Antibody Fv variants against a Rap1a immunity protein domain

The target was a Rap1a immunity protein domain-containing protein from Alphaproteobacteria.

Target sequence: MKTAFGAIAVALALIGSPAHAEEPPEKSLSEFLDECAGNPDYCRAYTHAFIPAFIEKFSFNPDPACVPVEPYEAANTVLQYMFILGVEPEWAERSDGLAMAEAVLESYPCLTDE

Starting Fv, numbered sequentially along each chain: VH: QVQLQESGPGLVKPSETLSLTCTVSGFFNVWNYWHWVRQAPGKGLEWLGVIAAGSNTLYNTPFTSRLTISVDTSKNQFSLKLSSVTAADTAVYYCARQLSSALVHWGQGTLVTVSS VL: EIVLTQSPDFQSVTPKEKVTITCRASQSVGNYLHWYQQKPDQSPKLLIKHASTLQSGIPSRFSGSGSGTDFTLTINSLEAEDAATYYCQQTYKLPWTFGQGTKLEIK

The predicted pose of the binder on its target:
Amino acid sequence: MKTAFGAIAVALALIGSPAHAEEPPEKSLSEFLDECAGNPDYCRAYTHAFIPAFIEKFSFNPDPACVPVEPYEAANTVLQYMFILGVEPEWAERSDGLAMAEAVLESYPCLTDE
Amino acid sequence: QVQLQESGPGLVKPSETLSLTCTVSGFFNVWNYWHWVRQAPGKGLEWLGVIAAGSNTLYNTPFTSRLTISVDTSKNQFSLKLSSVTAADTAVYYCARQLSSALVHWGQGTLVTVSS
Amino acid sequence: EIVLTQSPDFQSVTPKEKVTITCRASQSVGNYLHWYQQKPDQSPKLLIKHASTLQSGIPSRFSGSGSGTDFTLTINSLEAEDAATYYCQQTYKLPWTFGQGTKLEIK
């Protein structure tokens, strides 16, 4: 699932992906945000890697100016939105990958513009 | 280990602004939920509000027009300002850090008295 | 706003006894119900999160149960240091609210 994109990027650098490699267990958004509270560098790096992988996986073809290219600007914006989502129990219990996908789309609606 | 400490004036005149600061030692960063809670003398706990990710605030309904919560990352602090205070705002004020929706770390509390 | 009603308001108890405190929510809060202990002149301390999960460092004589609207905090074999006021809190729906508190005294 999408929560393994950071881990997948590392695995892809090591070997080609097996056709049906087991995914790691998904964390809830609440668990992910707790990790951020204790290790913000991890969360920022993970989110930074997630955004381009998510865009590629779903074949978005946005204007090149849609998502900022400055280091970590997009990741910080997406993380900020994830913390807003995390206030709601409905979102807090969902997988972090679904929450991050929602946060990307809400932060950058230009991803889906024609 | 995260530790929180409230500071500010213990006495505030009616109609003025109550201003408090929570100083965080250990691991401070904006990627947290930072809360204010108060307790009037002999009464229960009342949630005031939260600042999330350094800039997003949610306030308890009675306080939306009077309360401001903010962060100063250069000082590892978050702050509370409550305007137009009355005697009803006399309370011990606590800052707190949320993990998994629960308030896990609490400051020691500071008493603020609103009196002429 | 979700109102939490605790019972009893006050209880005088003997050491070694089992103590039960209840919290009833005005509408379902799922398992988003937490328990705090506040000793005189101290800040609250988290005991139980999400109805039944014991917080790290809290003695095993404390336990929590329930879901939805009816919740219970249990202290098995009360110790003298457990004299305190106990609060439930819901974090299911804004604004976050606390119960009115239950004060336990020894003897």

All structures and outcomes described here came from computational prediction, and none was measured.

The first candidate carried light Y32L, replacing a tyrosine that lay against target P89 and E93 and formed a hydrogen bond to E93. It ranked lower than the starting design, which remained the running best. The leucine still reached P89 but lost E93 entirely. The reach and hydroxyl of tyrosine probably suited that acidic residue better than a shorter, purely nonpolar side chain.

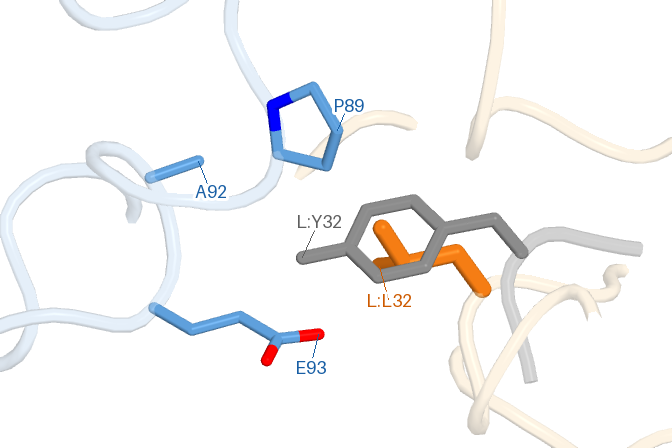
Light Y32L, with the old side chain in gray, the new one in orange, and target P89, A92 and E93 in blue. Here and below, any dashes link polar atoms that lie close in one sampled model; some don't hold up in repeat predictions, and the text doesn't count them.

Heavy Y33W was paired with heavy N56G. The tyrosine contacted target L33, F83 and V87 and hydrogen-bonded to the F83 backbone, while the asparagine rested on target I84. Predicted binding was far weaker, and the edits were dropped. The complex could not be modelled reliably, so the new contacts were unknown. The larger ring may have fitted poorly, or glycine may have given up useful contact with I84.

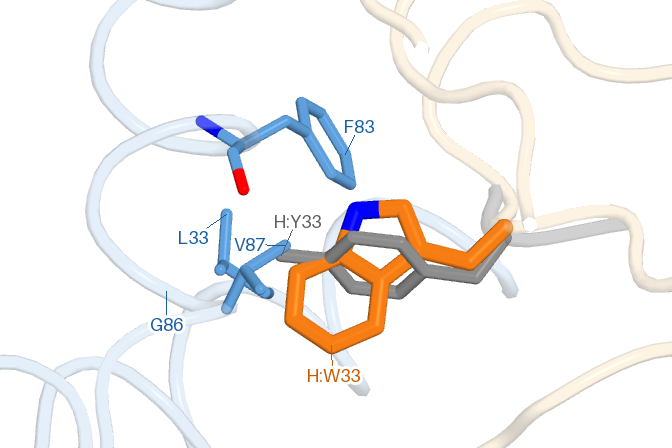
Heavy Y33W beside target L33, F83, G86 and V87.

The next candidate combined heavy S100A and light L94V. The serine hydrogen-bonded to target D34 through both side chain and backbone, whereas the leucine only grazed target V87. This pair ranked far below the running best and gave no dependable structure. Removing a hydroxyl that bonded to a carboxylate was a plausible cause, although the effect of the light-chain edit could not be separated from it.

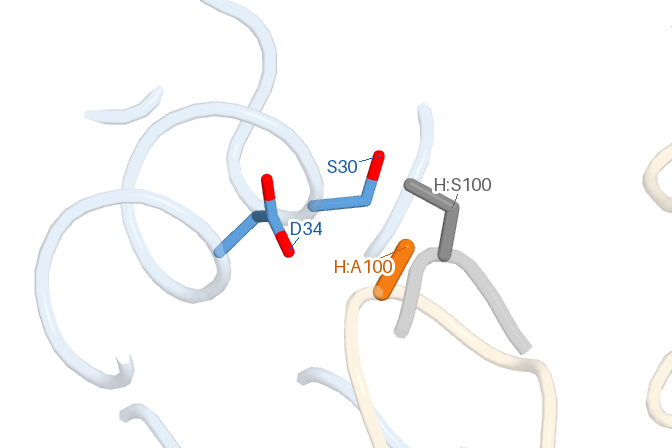
Heavy S100A with target S30 and D34.

Heavy W31I and light Y32I exchanged two aromatic residues for isoleucine. The tryptophan spanned target P40, N76, L79, Q80 and F83, and the tyrosine met target P89 and E93. Predicted binding was greatly reduced, and the placement of the Fv became uncertain. A compact, branched side chain probably could not cover the same surface as either ring, but the share of each edit was unknown.

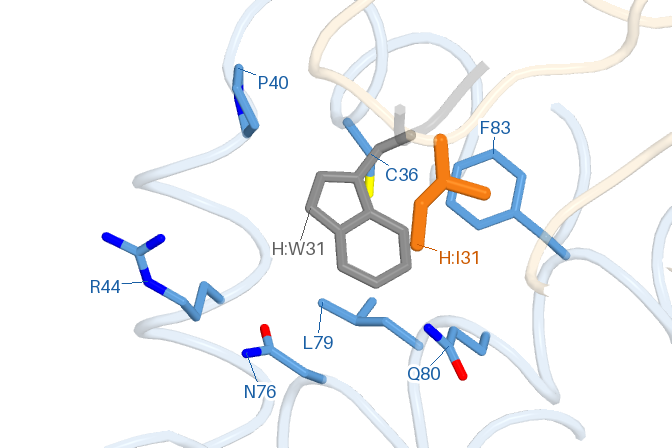
Heavy W31I among target C36, P40, R44, N76, L79, Q80 and F83.

Heavy L99K, tested alone, changed a CDR-H3 leucine that sat against target D34. The candidate ranked far lower, with no trustworthy model of its contacts. Lysine beside an aspartate might seem to offer a salt bridge, but that requires the right geometry. The leucine may instead have supplied a close fit in a space where burying a charge was costly.

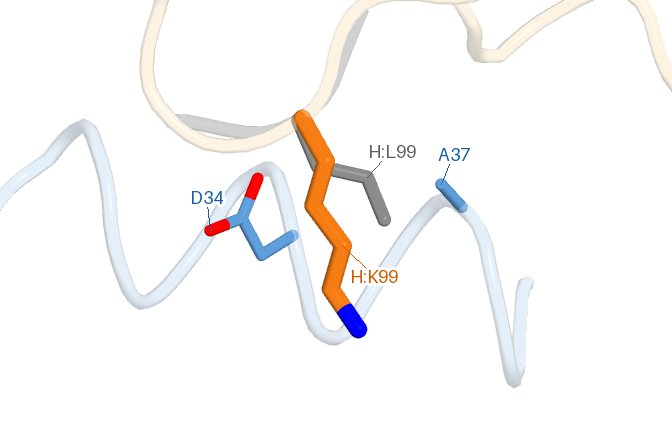
Heavy L99K near target D34 and A37.

Heavy Y33R came with heavy L58V. The tyrosine lay on target L33, F83 and V87 and bonded to the F83 backbone, and the leucine also touched V87. Predicted binding was much weaker than for the running best. No reliable arrangement of the complex emerged. Arginine would have brought charge to a largely hydrophobic patch, and valine may have been too short to reach V87.

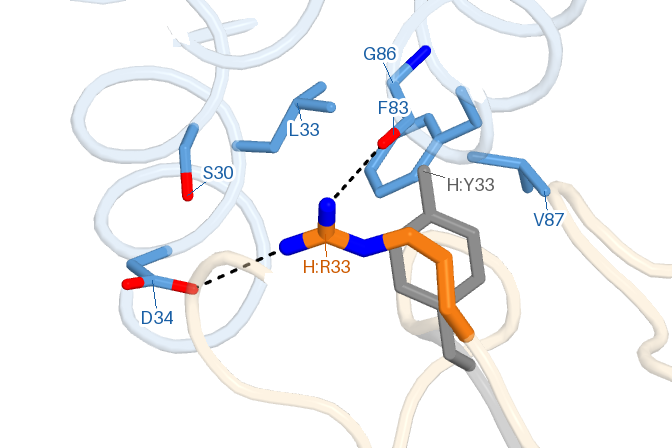
Heavy Y33R with target S30, L33, D34, F83, G86 and V87.

Light Q55E altered a CDR-L2 glutamine that had no consistent contact with the target. Predicted binding was improved, and this candidate became the running best, carrying the edit forward. The glutamate, similar in size but negatively charged, made no consistent contact either, so the contacts did not explain the gain.

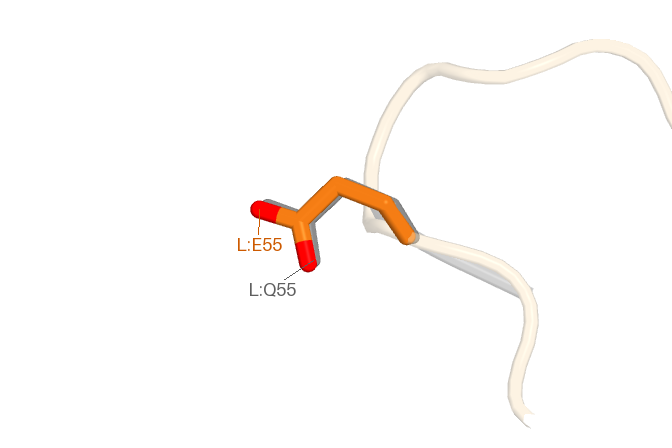
Light Q55E, with no target residue near enough to be drawn.

Heavy S100R and light Y92P replaced the serine that hydrogen-bonded to target D34 and a CDR-L3 tyrosine that leaned on target P89. Together they ranked far lower, and the binding geometry was left unresolved. Arginine may have been too long for a site that suited serine, despite its complementary charge. Proline removed an aromatic ring and could also have distorted its loop.

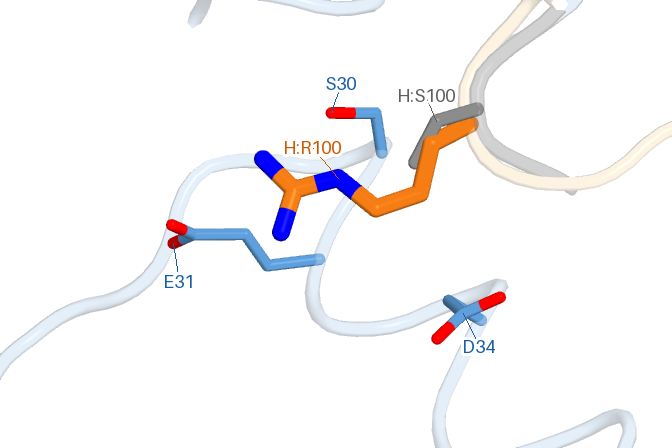
Heavy S100R alongside target S30, E31 and D34.

Heavy Y33S shrank the residue facing target L33, F83 and V87, while heavy N56W enlarged the one touching target I84. The result was a large reduction in predicted binding, without a credible model of the complex. Serine retained a hydroxyl but probably could neither cover the hydrophobic patch nor reach the F83 backbone. Crowding by the new tryptophan was also possible.

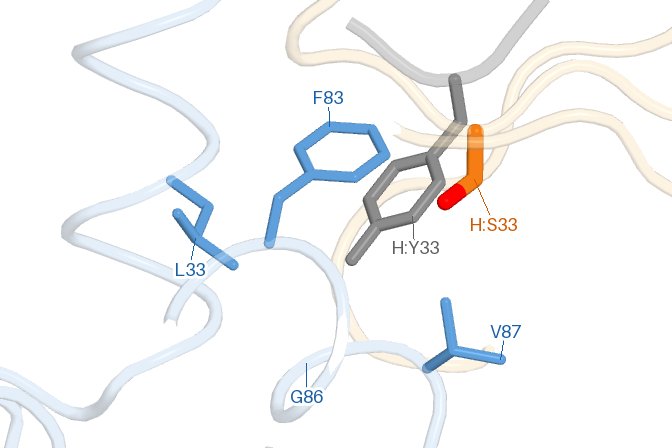
Heavy Y33S facing target L33, F83, G86 and V87.

Another candidate joined heavy A53H to light N31Y. The CDR-H2 alanine sat against target Q80 and F83, and the CDR-L1 asparagine had no regular partner on the target. It ranked far below the running best, and its contacts could not be assigned. There may have been too little room for histidine so close to the target helix, though the added tyrosine could have contributed.

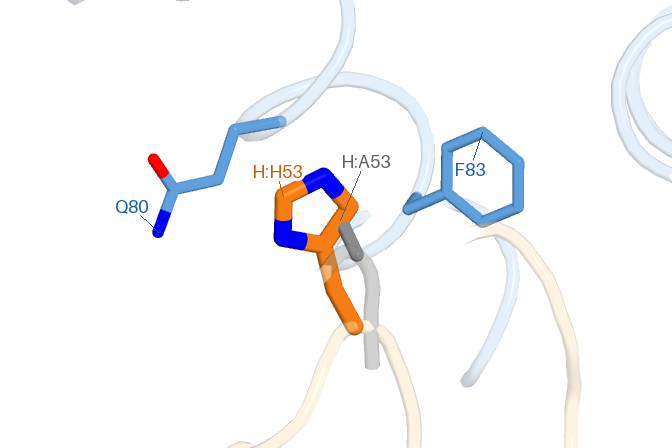
Heavy A53H next to target Q80 and F83.

Heavy A53G removed the methyl group that met target Q80 and F83, and light V29A shortened a CDR-L1 residue without stable target contact. Predicted binding was stronger, so both edits entered the running best. The glycine only brushed Q80 and F83, but nearby heavy N56 gained a hydrogen bond to the backbone of target Q80. A smaller, more flexible residue may have let CDR-H2 settle against the helix, which would also fit the poor result with histidine. Neither edit was tested alone, however.

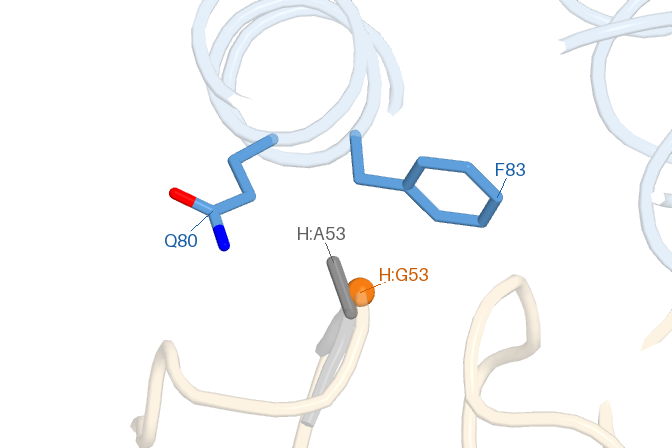
Heavy A53G next to target Q80 and F83.

Heavy W31F was combined with heavy G54S. In the running best, the tryptophan contacted target C36, P40, N76, L79, Q80 and F83, and its backbone hydrogen-bonded to that of target A37. The glycine had no persistent target contact. This candidate ranked far lower and yielded no reliable structure. Phenylalanine may have covered too little of the broad tryptophan site, and serine may have restricted a loop shape that depended on glycine.

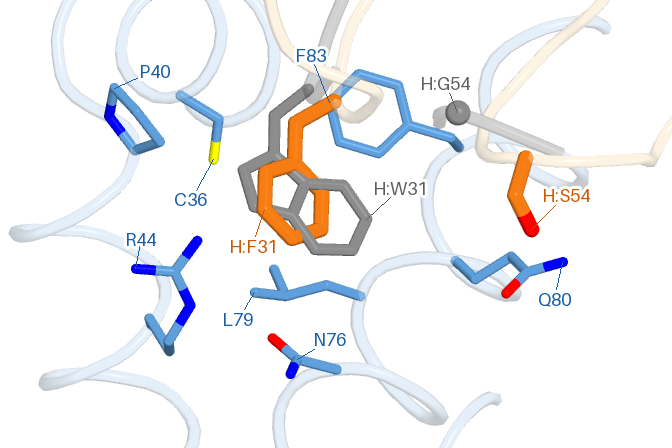
Heavy W31F and heavy G54S with target C36, P40, R44, N76, L79, Q80 and F83.

Heavy A52F and heavy Q98A changed a CDR-H2 alanine that just reached target F83 and a CDR-H3 glutamine that did not consistently meet the target. The candidate ranked higher and became the running best with both edits. The phenylalanine lay across target F83, I84 and V87. Heavy N32 also gained a hydrogen bond to the target A37 backbone, while heavy Y33 lost contact with V87. Fuller coverage of the hydrophobic patch was a likely reason for the gain, although heavy Q98A may have helped indirectly.

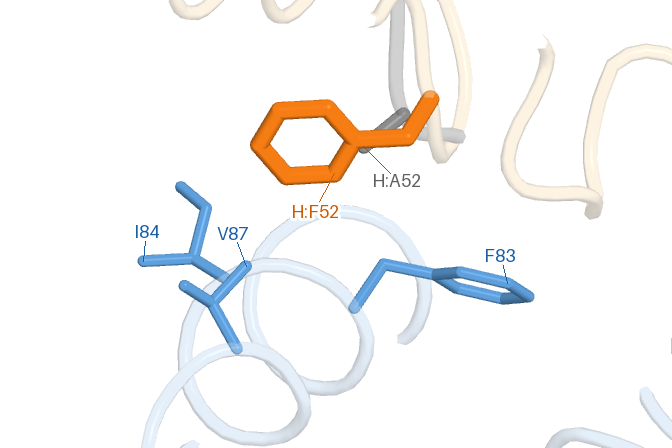
Heavy A52F beside target F83, I84 and V87.

Heavy W31F was then paired with heavy F52A. The tryptophan covered target P40, N76, L79, Q80 and F83 and had a backbone hydrogen bond to target A37, while heavy F52 covered target F83, I84 and V87. Predicted binding was reduced, and neither edit was kept. Heavy F31 retained N76, L79 and F83 but lost P40, Q80 and the backbone bond, and heavy A52 scarcely reached F83. Heavy Y33 regained V87, while heavy N32 lost its bond to A37. The smaller side chains probably left too much of the target surface uncovered.

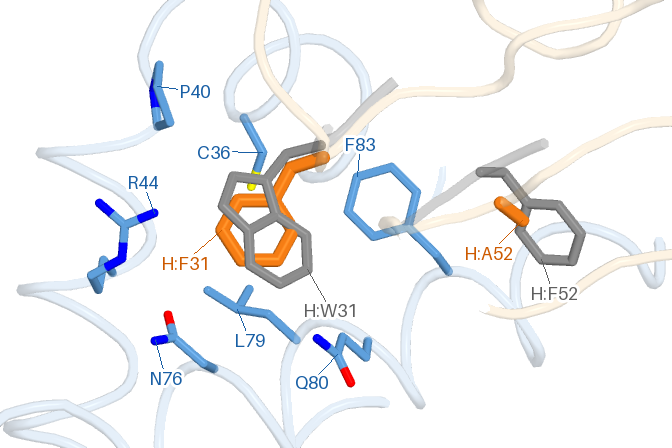
Heavy W31F and heavy F52A with target C36, P40, R44, N76, L79, Q80 and F83.

Light L94F replaced a CDR-L3 leucine that by then rested against target V87. Predicted binding was essentially unchanged, and the running best kept its leucine. The phenylalanine had no lasting contact with the target, which suggested that this position added little, perhaps because other binder residues already surrounded V87.

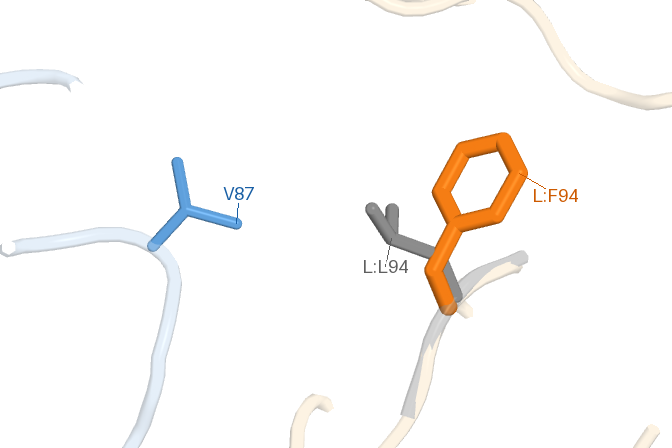
Light L94F near target V87.

The best design overall carried heavy A52F, A53G and Q98A together with light V29A and Q55E. It ranked far higher than the starting design, and its interface was predicted with confidence.

Final Fv: VH: QVQLQESGPGLVKPSETLSLTCTVSGFFNVWNYWHWVRQAPGKGLEWLGVIFGGSNTLYNTPFTSRLTISVDTSKNQFSLKLSSVTAADTAVYYCARALSSALVHWGQGTLVTVSS VL: EIVLTQSPDFQSVTPKEKVTITCRASQSAGNYLHWYQQKPDQSPKLLIKHASTLESGIPSRFSGSGSGTDFTLTINSLEAEDAATYYCQQTYKLPWTFGQGTKLEIK

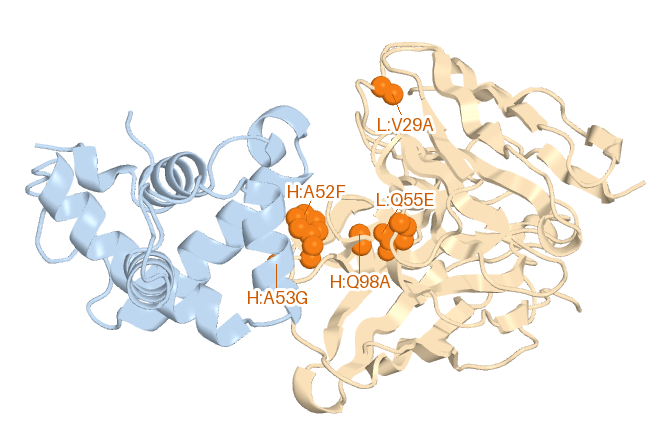
The whole final complex, with the target in pale blue, the binder in pale orange, and side chains that differ from the start as orange spheres.

On this mostly helical site, the predictions favored broad aromatic coverage around target F83. Tryptophan at heavy 31 stretched from target P40 to F83, tyrosine at heavy 33 combined nonpolar contact with a bond to the F83 backbone, and phenylalanine at heavy 52 covered F83, I84 and V87. Heavy L58 and light W96 added hydrophobic contact at V87.

Around that patch, the favored design placed hydroxyls against acidic residues, with heavy S100 at target D34 and light Y32 at target E93. Heavy N29, N32 and R97 bonded to the target A37 backbone, and leucine suited heavy 99. Glycine at heavy 53 was favored as part of a pair, and glutamate at light 55 for reasons the contacts did not reveal.

The predictions argued most directly against lysine at heavy 99 and leucine at light 32. With less certainty, because the edits came in pairs, they also argued against shrinking heavy W31 or F52, replacing heavy Y33 or S100, and adding bulk at heavy 53.